# Designing an antibody Fv against a GIY-YIG domain protein

The target is a GIY-YIG domain-containing protein from a marine sediment metagenome.

Target sequence: MREKTFKNSPKGRSELPSRAGEYILLGKFGNEVYKGRTDNFRRKIKEHHYDKSKIFSYIKIKYGKEYNNDN

Starting Fv, numbered sequentially along each chain: VH: EVQLVESGAEVKKPGASVKVSCKASGYISTDSVTTWVRQAPGQGLEWMGWIDPEDGETNYAQRLQGRVTMTTDTSTSTAYMELRSLRSDDTAVYYCARIDMELLFLTGEWYEPWGQGTLVTVSS VL: DIQMTQSPSSLSASVGDRVTITCRASQSIGKDLNWYQQKPGKAPKLLISAASNLQSGVPSRFSGSGSGTDFTLTISSLQPDDFATYYCQQIYNDGATFGQGTKLEIK

Computed backbone of the complex, before any changes:
């Protein structure tokens, strides 16, 4: 399992991997806003960014082989 | 080890503007958010707003909307807060503080150096 | 804006006392609360982040607890250096409002 944090900016969103795993949306000061799972970080985070129902500044992702199977 | 040094005290008349600077001496990441907080004599802390230097994003306290502008100069590691249309109740010590977000995400350490404060006196 | 209400506004205590200061948020903020200490003429000093995370260099007699709307700062055995004003701050949303402060004075 790997863990990495990205900024919610056009550059940061474009650097998100198109991989499966868990993610945490974080506010400006690193506070947790929302937690979820997805089969594609890049797509899901883009959806959240444009949804406007959540205000977040960073995205922490957790991914690895344990997340690659939709069992 | 980061020190934030603010510009010197200022005396202003009502209606004028003031611009306080906050310069970091030492390394702090470009993800470091600068927060401005003021404290009127004998009073508590009042959050004024923050600026993110990476994209220039700002968020200002509602009471100060329209009167405050925060900017940065990343080449000199300096943040600025300008308050316009000064009133006597703007007399306060103005603090800057920075949160190193890169350090927080890499290590979990919340590192928040503060400036020494800038006294701004507004008197008629 | 989220309103932060501290209690008490001031208190007198003796060296060695256990001191408790509370902070209440107008809505749930999870654990997104900082505690600061401020002495006259000085900038605030961060003591605790995320409701309970003690900052480096802060004595272990300081502790924080709570989540949601009710938060507590505790000094287990008051020392002379602890006489100061204490502030809570919410960092739940992008506005980072402070409580009104609690002045801790020597009895």
């Amino acid at each position: 399992m790997r863990e990495k944090t990205f900024k919610n900016s056009p550059k940061g969103r474009s650097e998100l991997p198109s991989r499966a795993g868990e993610y945490i949306l974080l506010g400006k000061f690193g506070n947790e806003v929302y937690k979820g799972r997805t089969d594609n970080f890049r797509r899901k985070i883009k959806e959240h960014h444009y949804d406007k129902s959540k205000i977040f500044s960073y995205i922490k992702i957790k991914y690895g082989k344990e997340y690659n199977n939709d069992n | 080890e980061v020190q934030l040094v603010e510009s010197g005290a200022e005396v202003k008349k009502p209606g004028a503007s003031v611009k306080v600077s906050c310069k970091a001496s030492g390394y702090i990441s470009t993800d470091s958010v600068t927060t401005w907080v003021r404290q009127a004599p004998g009073q508590g802390l009042e959050w004024m707003g923050w600026i993110d230097p990476e994209d220039g994003e700002t968020n200002y306290a509602q009471r100060l909307q329209g009167r405050v502008t925060m900017t940065t100069d990343t080449s000199t590691s300096t943040a600025y807060m300008e308050l316009r249309s000064l009133r006597s109740d703007d007399t306060a010590v103005y603090y800057c503080a920075r949160i190193d977000m890169e350090l927080l995400f890499l290590t979990g350490e919340w590192y928040e150096p503060w400036g020494q404060g800038t006294l701004v006196t507004v008197s008629s | 804006d989220i309103q932060m209400t501290q209690s008490p506004s001031s208190l007198s205590a003796s060296v060695g006392d256990r001191v408790t200061i509370t902070c209440r948020a107008s809505q749930s903020i999870g654990k997104d609360l900082n505690w600061y200490q401020q002495k006259p003429g000085k900038a605030p000093k961060l003591l605790i982040s995320a409701a309970s995370n003690l900052q480096s260099g802060v004595p272990s007699r300081f502790s924080g607890s709570g989540s949601g709307t009710d938060f507590t700062l505790t000094i287990s055995s008051l020392q002379p250096d602890d006489f100061a004003t204490y502030y809570c701050q919410q960092i739940y949303n992008d506005g980072a409002t402070f409580g009104q402060g609690t002045k801790l004075e020597i009895k």

All structures and outcomes here are computed predictions, not laboratory measurements.

## 1. VL Y92→S

Problem: In CDR-L3, the backbone of VL Y92 hydrogen-bonds to target N31. What does serine do here?

Solution: Predicted binding is about the same, so the starting design remains the parent, the best design so far. VL S92 loses the bond and only grazes target F29, while VL N93 gains contact with target K28 and VH L104 with target F29. These gains may offset the loss.

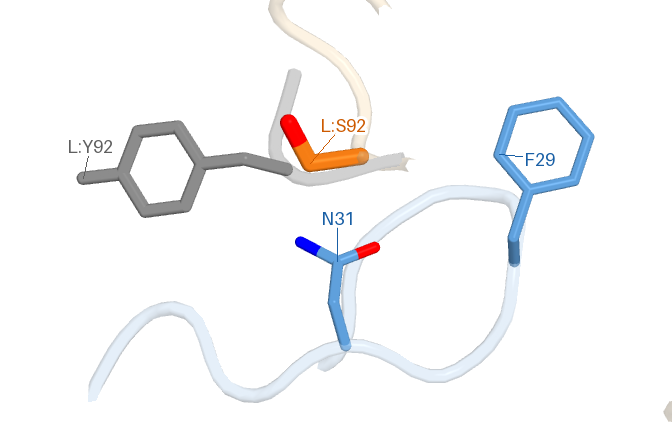
VL Y92→S near target F29 and N31, with the old side chain gray, the new one orange and target residues blue. Each close-up shows one of several predicted models, with close polar atoms joined by dashes; only those that persist from model to model count as bonds in the text.

## 2. VH V33→T + VH W50→M

Problem: VH V33 in CDR-H1 and VH W50 in CDR-H2 both rest against target K28 and F29. How do threonine and methionine compare?

Solution: The mutant is expected to be a weaker binder and is dropped. No reliable bound structure emerges. Losing the broad aromatic ring or adding polarity beside target F29 could be responsible.

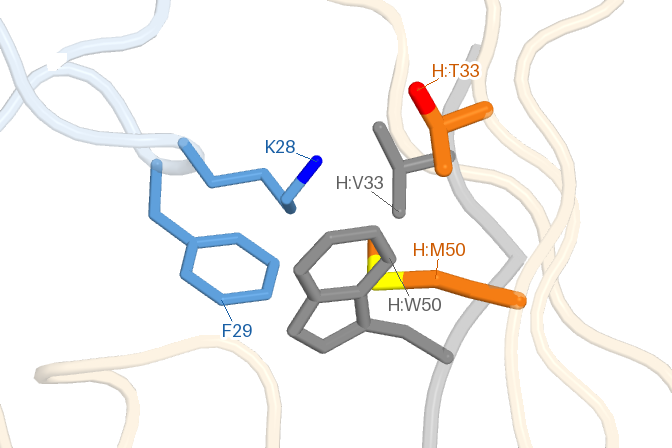
VH V33→T + VH W50→M, with target K28 and F29.

## 3. VH W50→E + VH W110→M

Problem: VH W50 touches target K28 and F29, and VH W110 in CDR-H3 also meets F29. What follows from replacing both tryptophans?

Solution: The modelled interface deteriorates, and the parent stays. The binding arrangement is too uncertain to give contacts. Both mutants lacking VH W50 fare worse, suggesting that its ring matters, though neither isolates it.

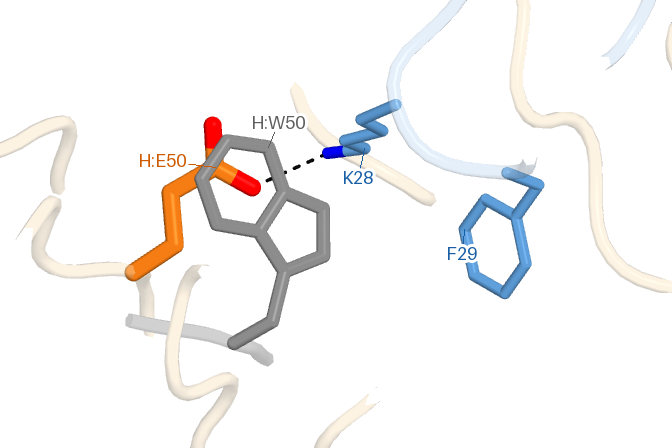
VH W50→E, with target K28 and F29.

## 4. VL D32→S

Problem: VL D32 in CDR-L1 lies against target N31. What changes with a smaller, neutral side chain?

Solution: The modelled interface improves, making this mutant the parent. VL S32 keeps the contact and adds a hydrogen bond to target N31, whose amide probably suits a small hydroxyl group. Among other shifts, VH D55 gains a salt bridge to target K7, while VH M101 leaves target Y58.

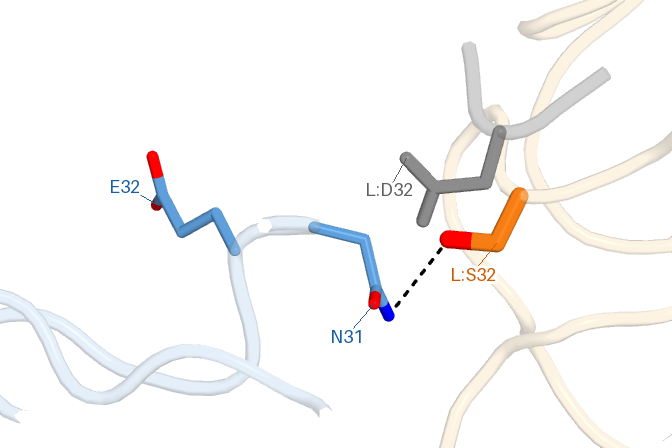
VL D32→S, with target N31 and E32.

## 5. VH F105→G + VL S32→N

Problem: VH F105 in CDR-H3 covers target G30 and Y58, while VL S32 hydrogen-bonds to target N31. How do glycine and asparagine fare?

Solution: A far weaker binder is expected, so neither substitution is kept. The complex cannot be modelled with confidence. Glycine removes a large hydrophobic side chain and may loosen the loop, while asparagine may fit poorly; their effects cannot be separated.

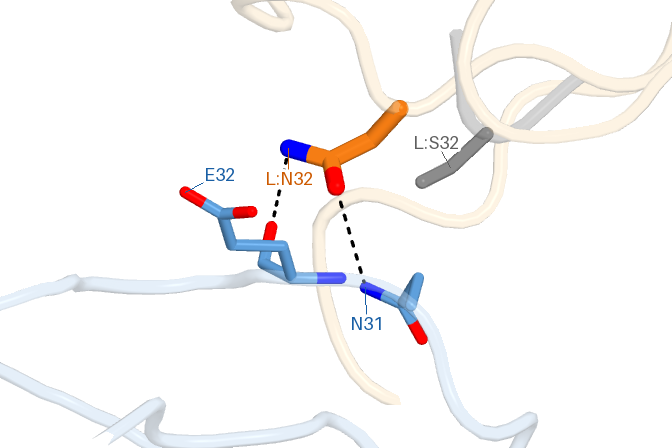
VL S32→N, with target N31 and E32.

## 6. VL Y92→F + VL D94→S

Problem: In the parent's CDR-L3, VL Y92 touches target V33 and bonds through its backbone to target N31. VL D94 touches target I55. What is the effect of changing both?

Solution: The modelled interface holds about level, and the parent stays. VL F92 keeps both interactions, so the tyrosine hydroxyl seems dispensable. VL S94 only brushes target I55, at no evident cost.

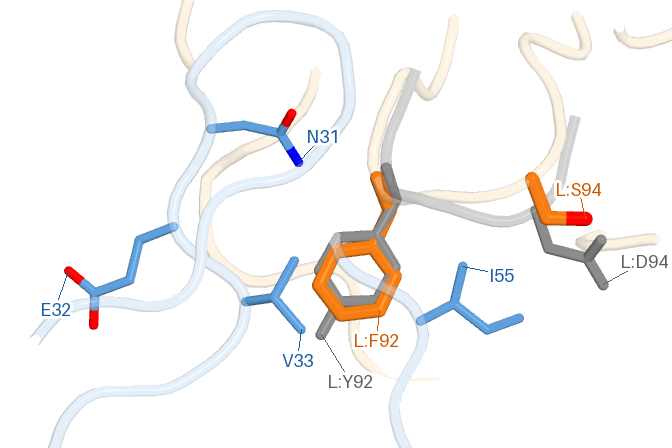
VL Y92→F + VL D94→S, with target N31, E32, V33 and I55.

## 7. VH I99→H + VL S32→Y

Problem: VH I99 in CDR-H3 contacts target F29, and VL S32 bonds to target N31. What happens with rings at both positions?

Solution: This mutant is expected to bind more weakly and is set aside. VH H99 still meets target F29. VL Y32 touches target N31 but bonds to the backbone of target E32 instead, and the VH D55 salt bridge disappears. The lost bonds, or polar histidine beside a hydrophobic ring, may explain the decline.

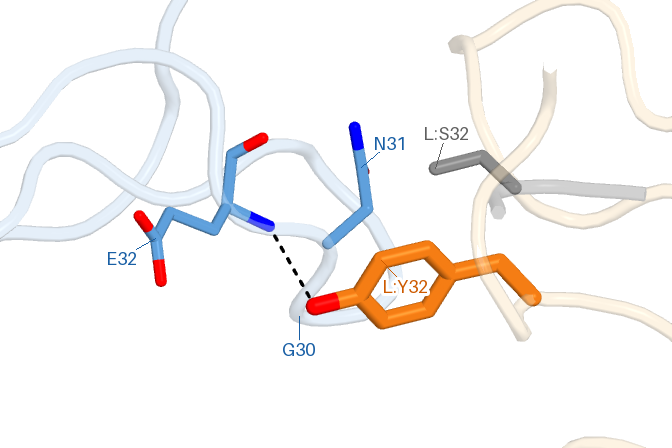
VL S32→Y, with target G30, N31 and E32.

## 8. VH F105→T + VL Y92→W

Problem: VH F105 sits against target G30 and Y58, and VL Y92 engages target N31 and V33. What if the first shrinks and the second grows?

Solution: The modelled interface deteriorates, leaving the parent in place. VH T105 touches target T5 and Y58 and makes a backbone hydrogen bond to T5. VL W92 keeps target V33 but loses the N31 bond. Mutant 1 tolerates losing that bond, so reduced hydrophobic bulk at VH 105 or crowding by tryptophan seems a likelier cause.

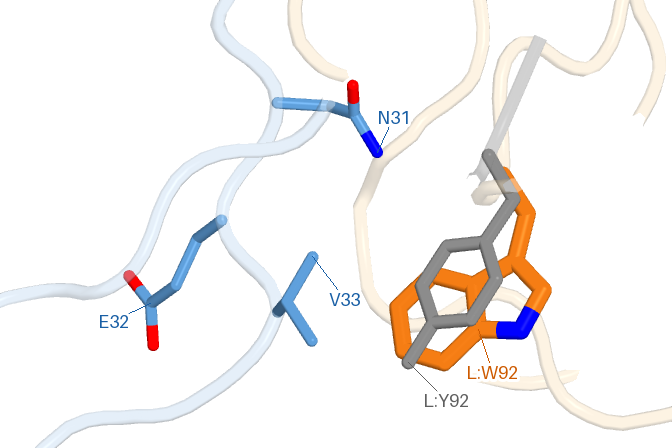
VL Y92→W, with target N31, E32 and V33.

## 9. VH V33→I + VH W110→R

Problem: VH V33 and VH W110 both touch target F29 in the parent. How do isoleucine and arginine perform?

Solution: A stronger binder is expected, and both substitutions carry forward. VH I33 reaches target K28, VH R110 hydrogen-bonds to the backbone of target F29, and VH M101 regains target Y58. Isoleucine's extra reach or arginine's ability to donate a bond to a backbone carbonyl could help, but neither is tested alone.

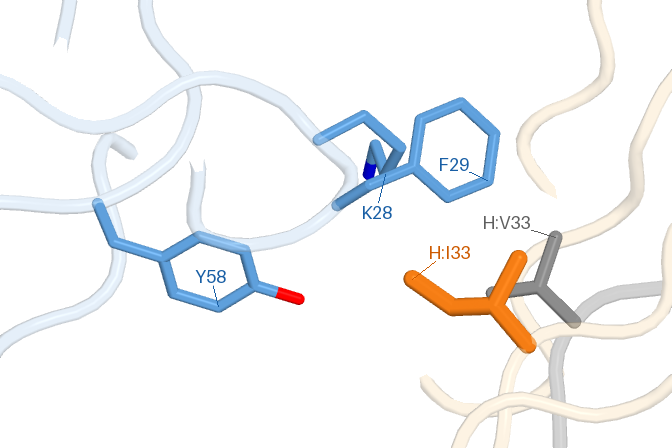
VH V33→I, with target K28, F29 and Y58.

## 10. VH E57→D

Problem: VH E57 in CDR-H2 forms a salt bridge with target K28. Does the acid's length matter?

Solution: Predicted binding hardly changes, and the parent is retained. VH D57 makes the same bridge, probably because the flexible lysine can reach either acid.

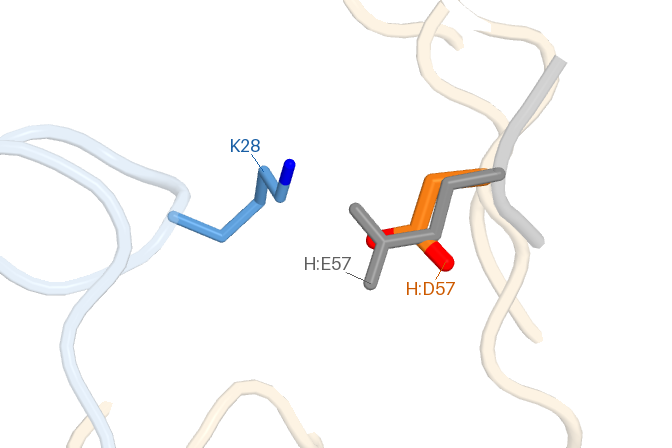
VH E57→D, with target K28.

## 11. VH T35→H + VH F105→I

Problem: VH T35 in CDR-H1 scarcely reaches target F29, while VH F105 lies on target T5 and Y58. What do histidine and isoleucine do?

Solution: The modelled interface is about as good as before, so the parent stands. VH H35 settles against target F29, VH I105 keeps both contacts, and VL D94 bonds to the backbone of target K28. The added contacts bring no net gain, but a sizeable aliphatic residue appears acceptable at VH 105 in this pairing.

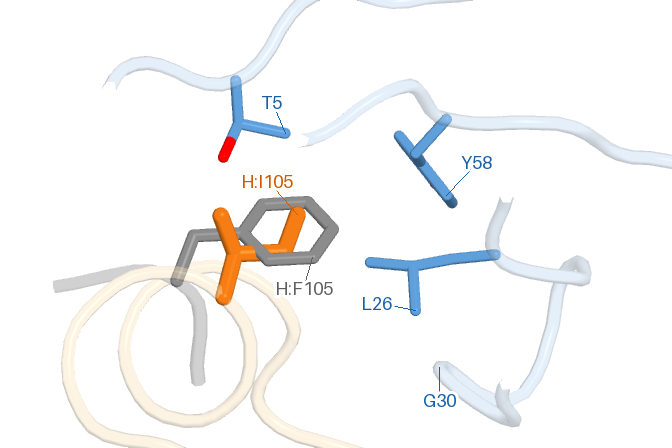
VH F105→I, with target T5, L26, G30 and Y58.

## 12. VH I99→L

Problem: VH I99 leans on target F29. What comes of swapping it for its isomer?

Solution: The mutant is expected to be a stronger binder and becomes the parent. VH L99 keeps the contact, while VH I33 now also meets target F29 and VL Y92 meets target V33. Leucine's different branching may let neighbouring side chains fit more closely around the ring.

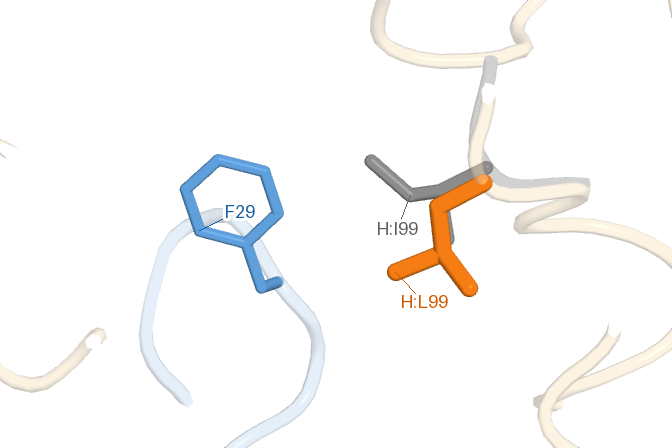
VH I99→L, with target F29.

## 13. VH D31→L + VH M101→L

Problem: VH D31 in CDR-H1 has no consistent target contact, and VH M101 in CDR-H3 touches target F29 and Y58. What does leucine do at both sites?

Solution: The modelled interface improves, and both substitutions join the parent. VH L31 reaches target Y58, while VH L101 keeps both partners. VH L104 and F105 gain target G30, and VH D55 bridges to target K7. Fuller hydrophobic cover of target Y58 is a plausible reason, though neither substitution can be credited alone.

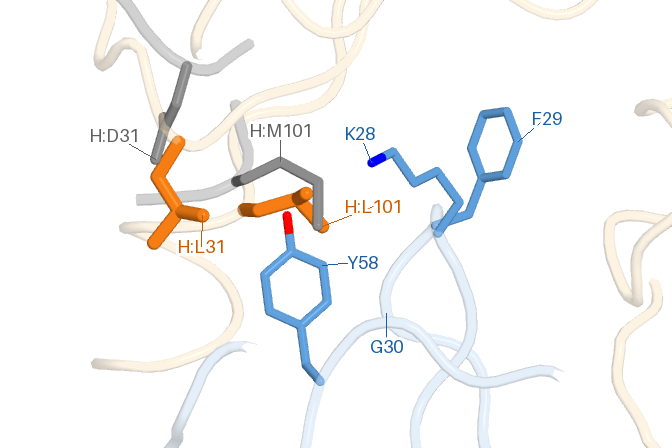
VH D31→L + VH M101→L, with target K28, F29, G30 and Y58.

## 14. VH E54→D

Problem: VH E54 in CDR-H2 forms a salt bridge with target K7. How does a shorter acid compare?

Solution: Expected binding is essentially unchanged, and the parent keeps its glutamate. VH D54 preserves the bridge, suggesting that charge matters more than length.

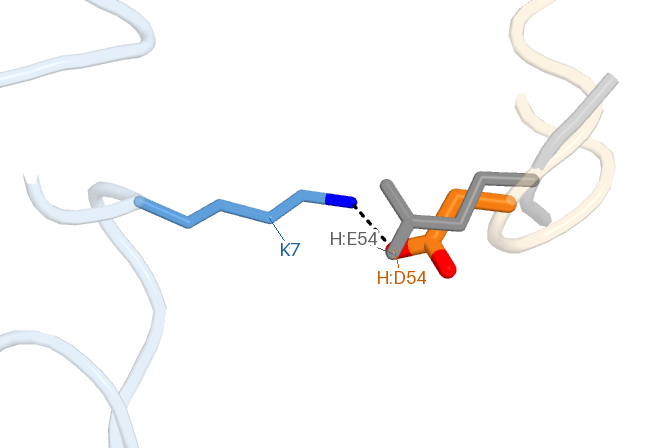
VH E54→D, with target K7.

## 15. VL I91→P

Problem: VL I91 in CDR-L3 touches target F29 and N31, and its backbone hydrogen-bonds to N31. What does proline change?

Solution: The modelled interface deteriorates, so the substitution is discarded. VL P91 touches both residues but loses the bond, perhaps because its ring constrains the backbone. VH L104 also leaves target G30, and a new bond from VL S32 to the backbone of target E32 apparently does not compensate.

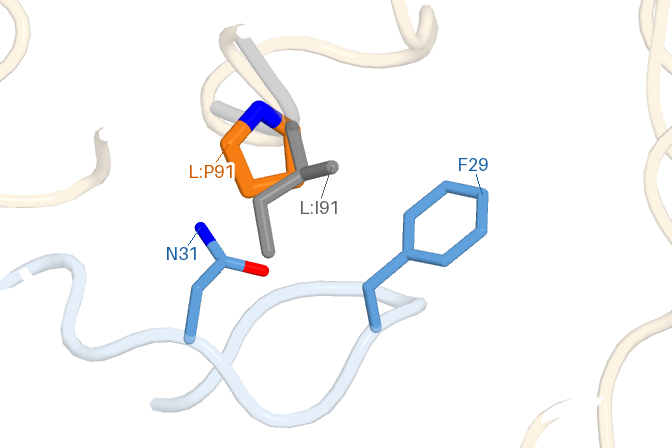
VL I91→P, with target F29 and N31.

## What this target wants from a binder

Mutant 13 is the best design overall and is expected to be a far stronger binder than the start. It carries VH D31→L + V33→I + I99→L + M101→L + W110→R, together with VL D32→S.

Final Fv: VH: EVQLVESGAEVKKPGASVKVSCKASGYISTLSITTWVRQAPGQGLEWMGWIDPEDGETNYAQRLQGRVTMTTDTSTSTAYMELRSLRSDDTAVYYCARLDLELLFLTGERYEPWGQGTLVTVSS VL: DIQMTQSPSSLSASVGDRVTITCRASQSIGKSLNWYQQKPGKAPKLLISAASNLQSGVPSRFSGSGSGTDFTLTISSLQPDDFATYYCQQIYNDGATFGQGTKLEIK

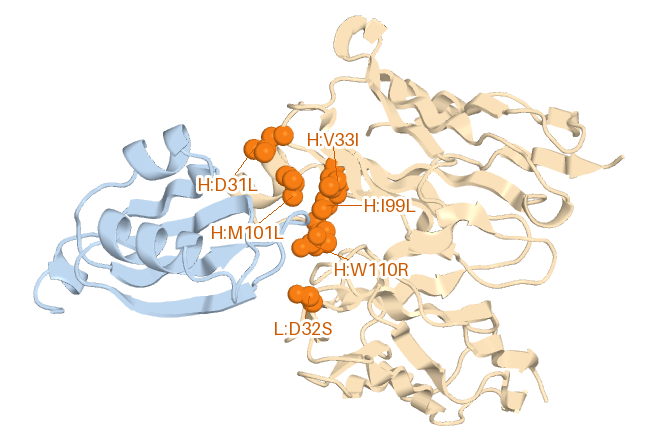
The final complex, with the target pale blue, the binder pale orange and side chains that differ from the start as orange spheres.

The predictions favor a hydrophobic enclosure for target F29, built from VH I33, W50, L99 and L101 and VL I91 and A96, with VH R110 bonding to its backbone. Beside it, sizeable nonpolar residues at VH 31, 101 and 105 cover target Y58.

They also favor acids at VH 52 and 57 for target K28 and at VH 54 and 55 for target K7, with either length serving at 54 and 57. Target N31 is best matched by a small serine at VL 32 and a backbone hydrogen bond from VL 91. VL 92 is more permissive.

The predictions argue against proline at VL 91. On the less certain evidence of paired substitutions, they also disfavor replacing VH W50, histidine at VH 99, glycine or threonine at VH 105, tryptophan at VL 92, and larger residues at VL 32.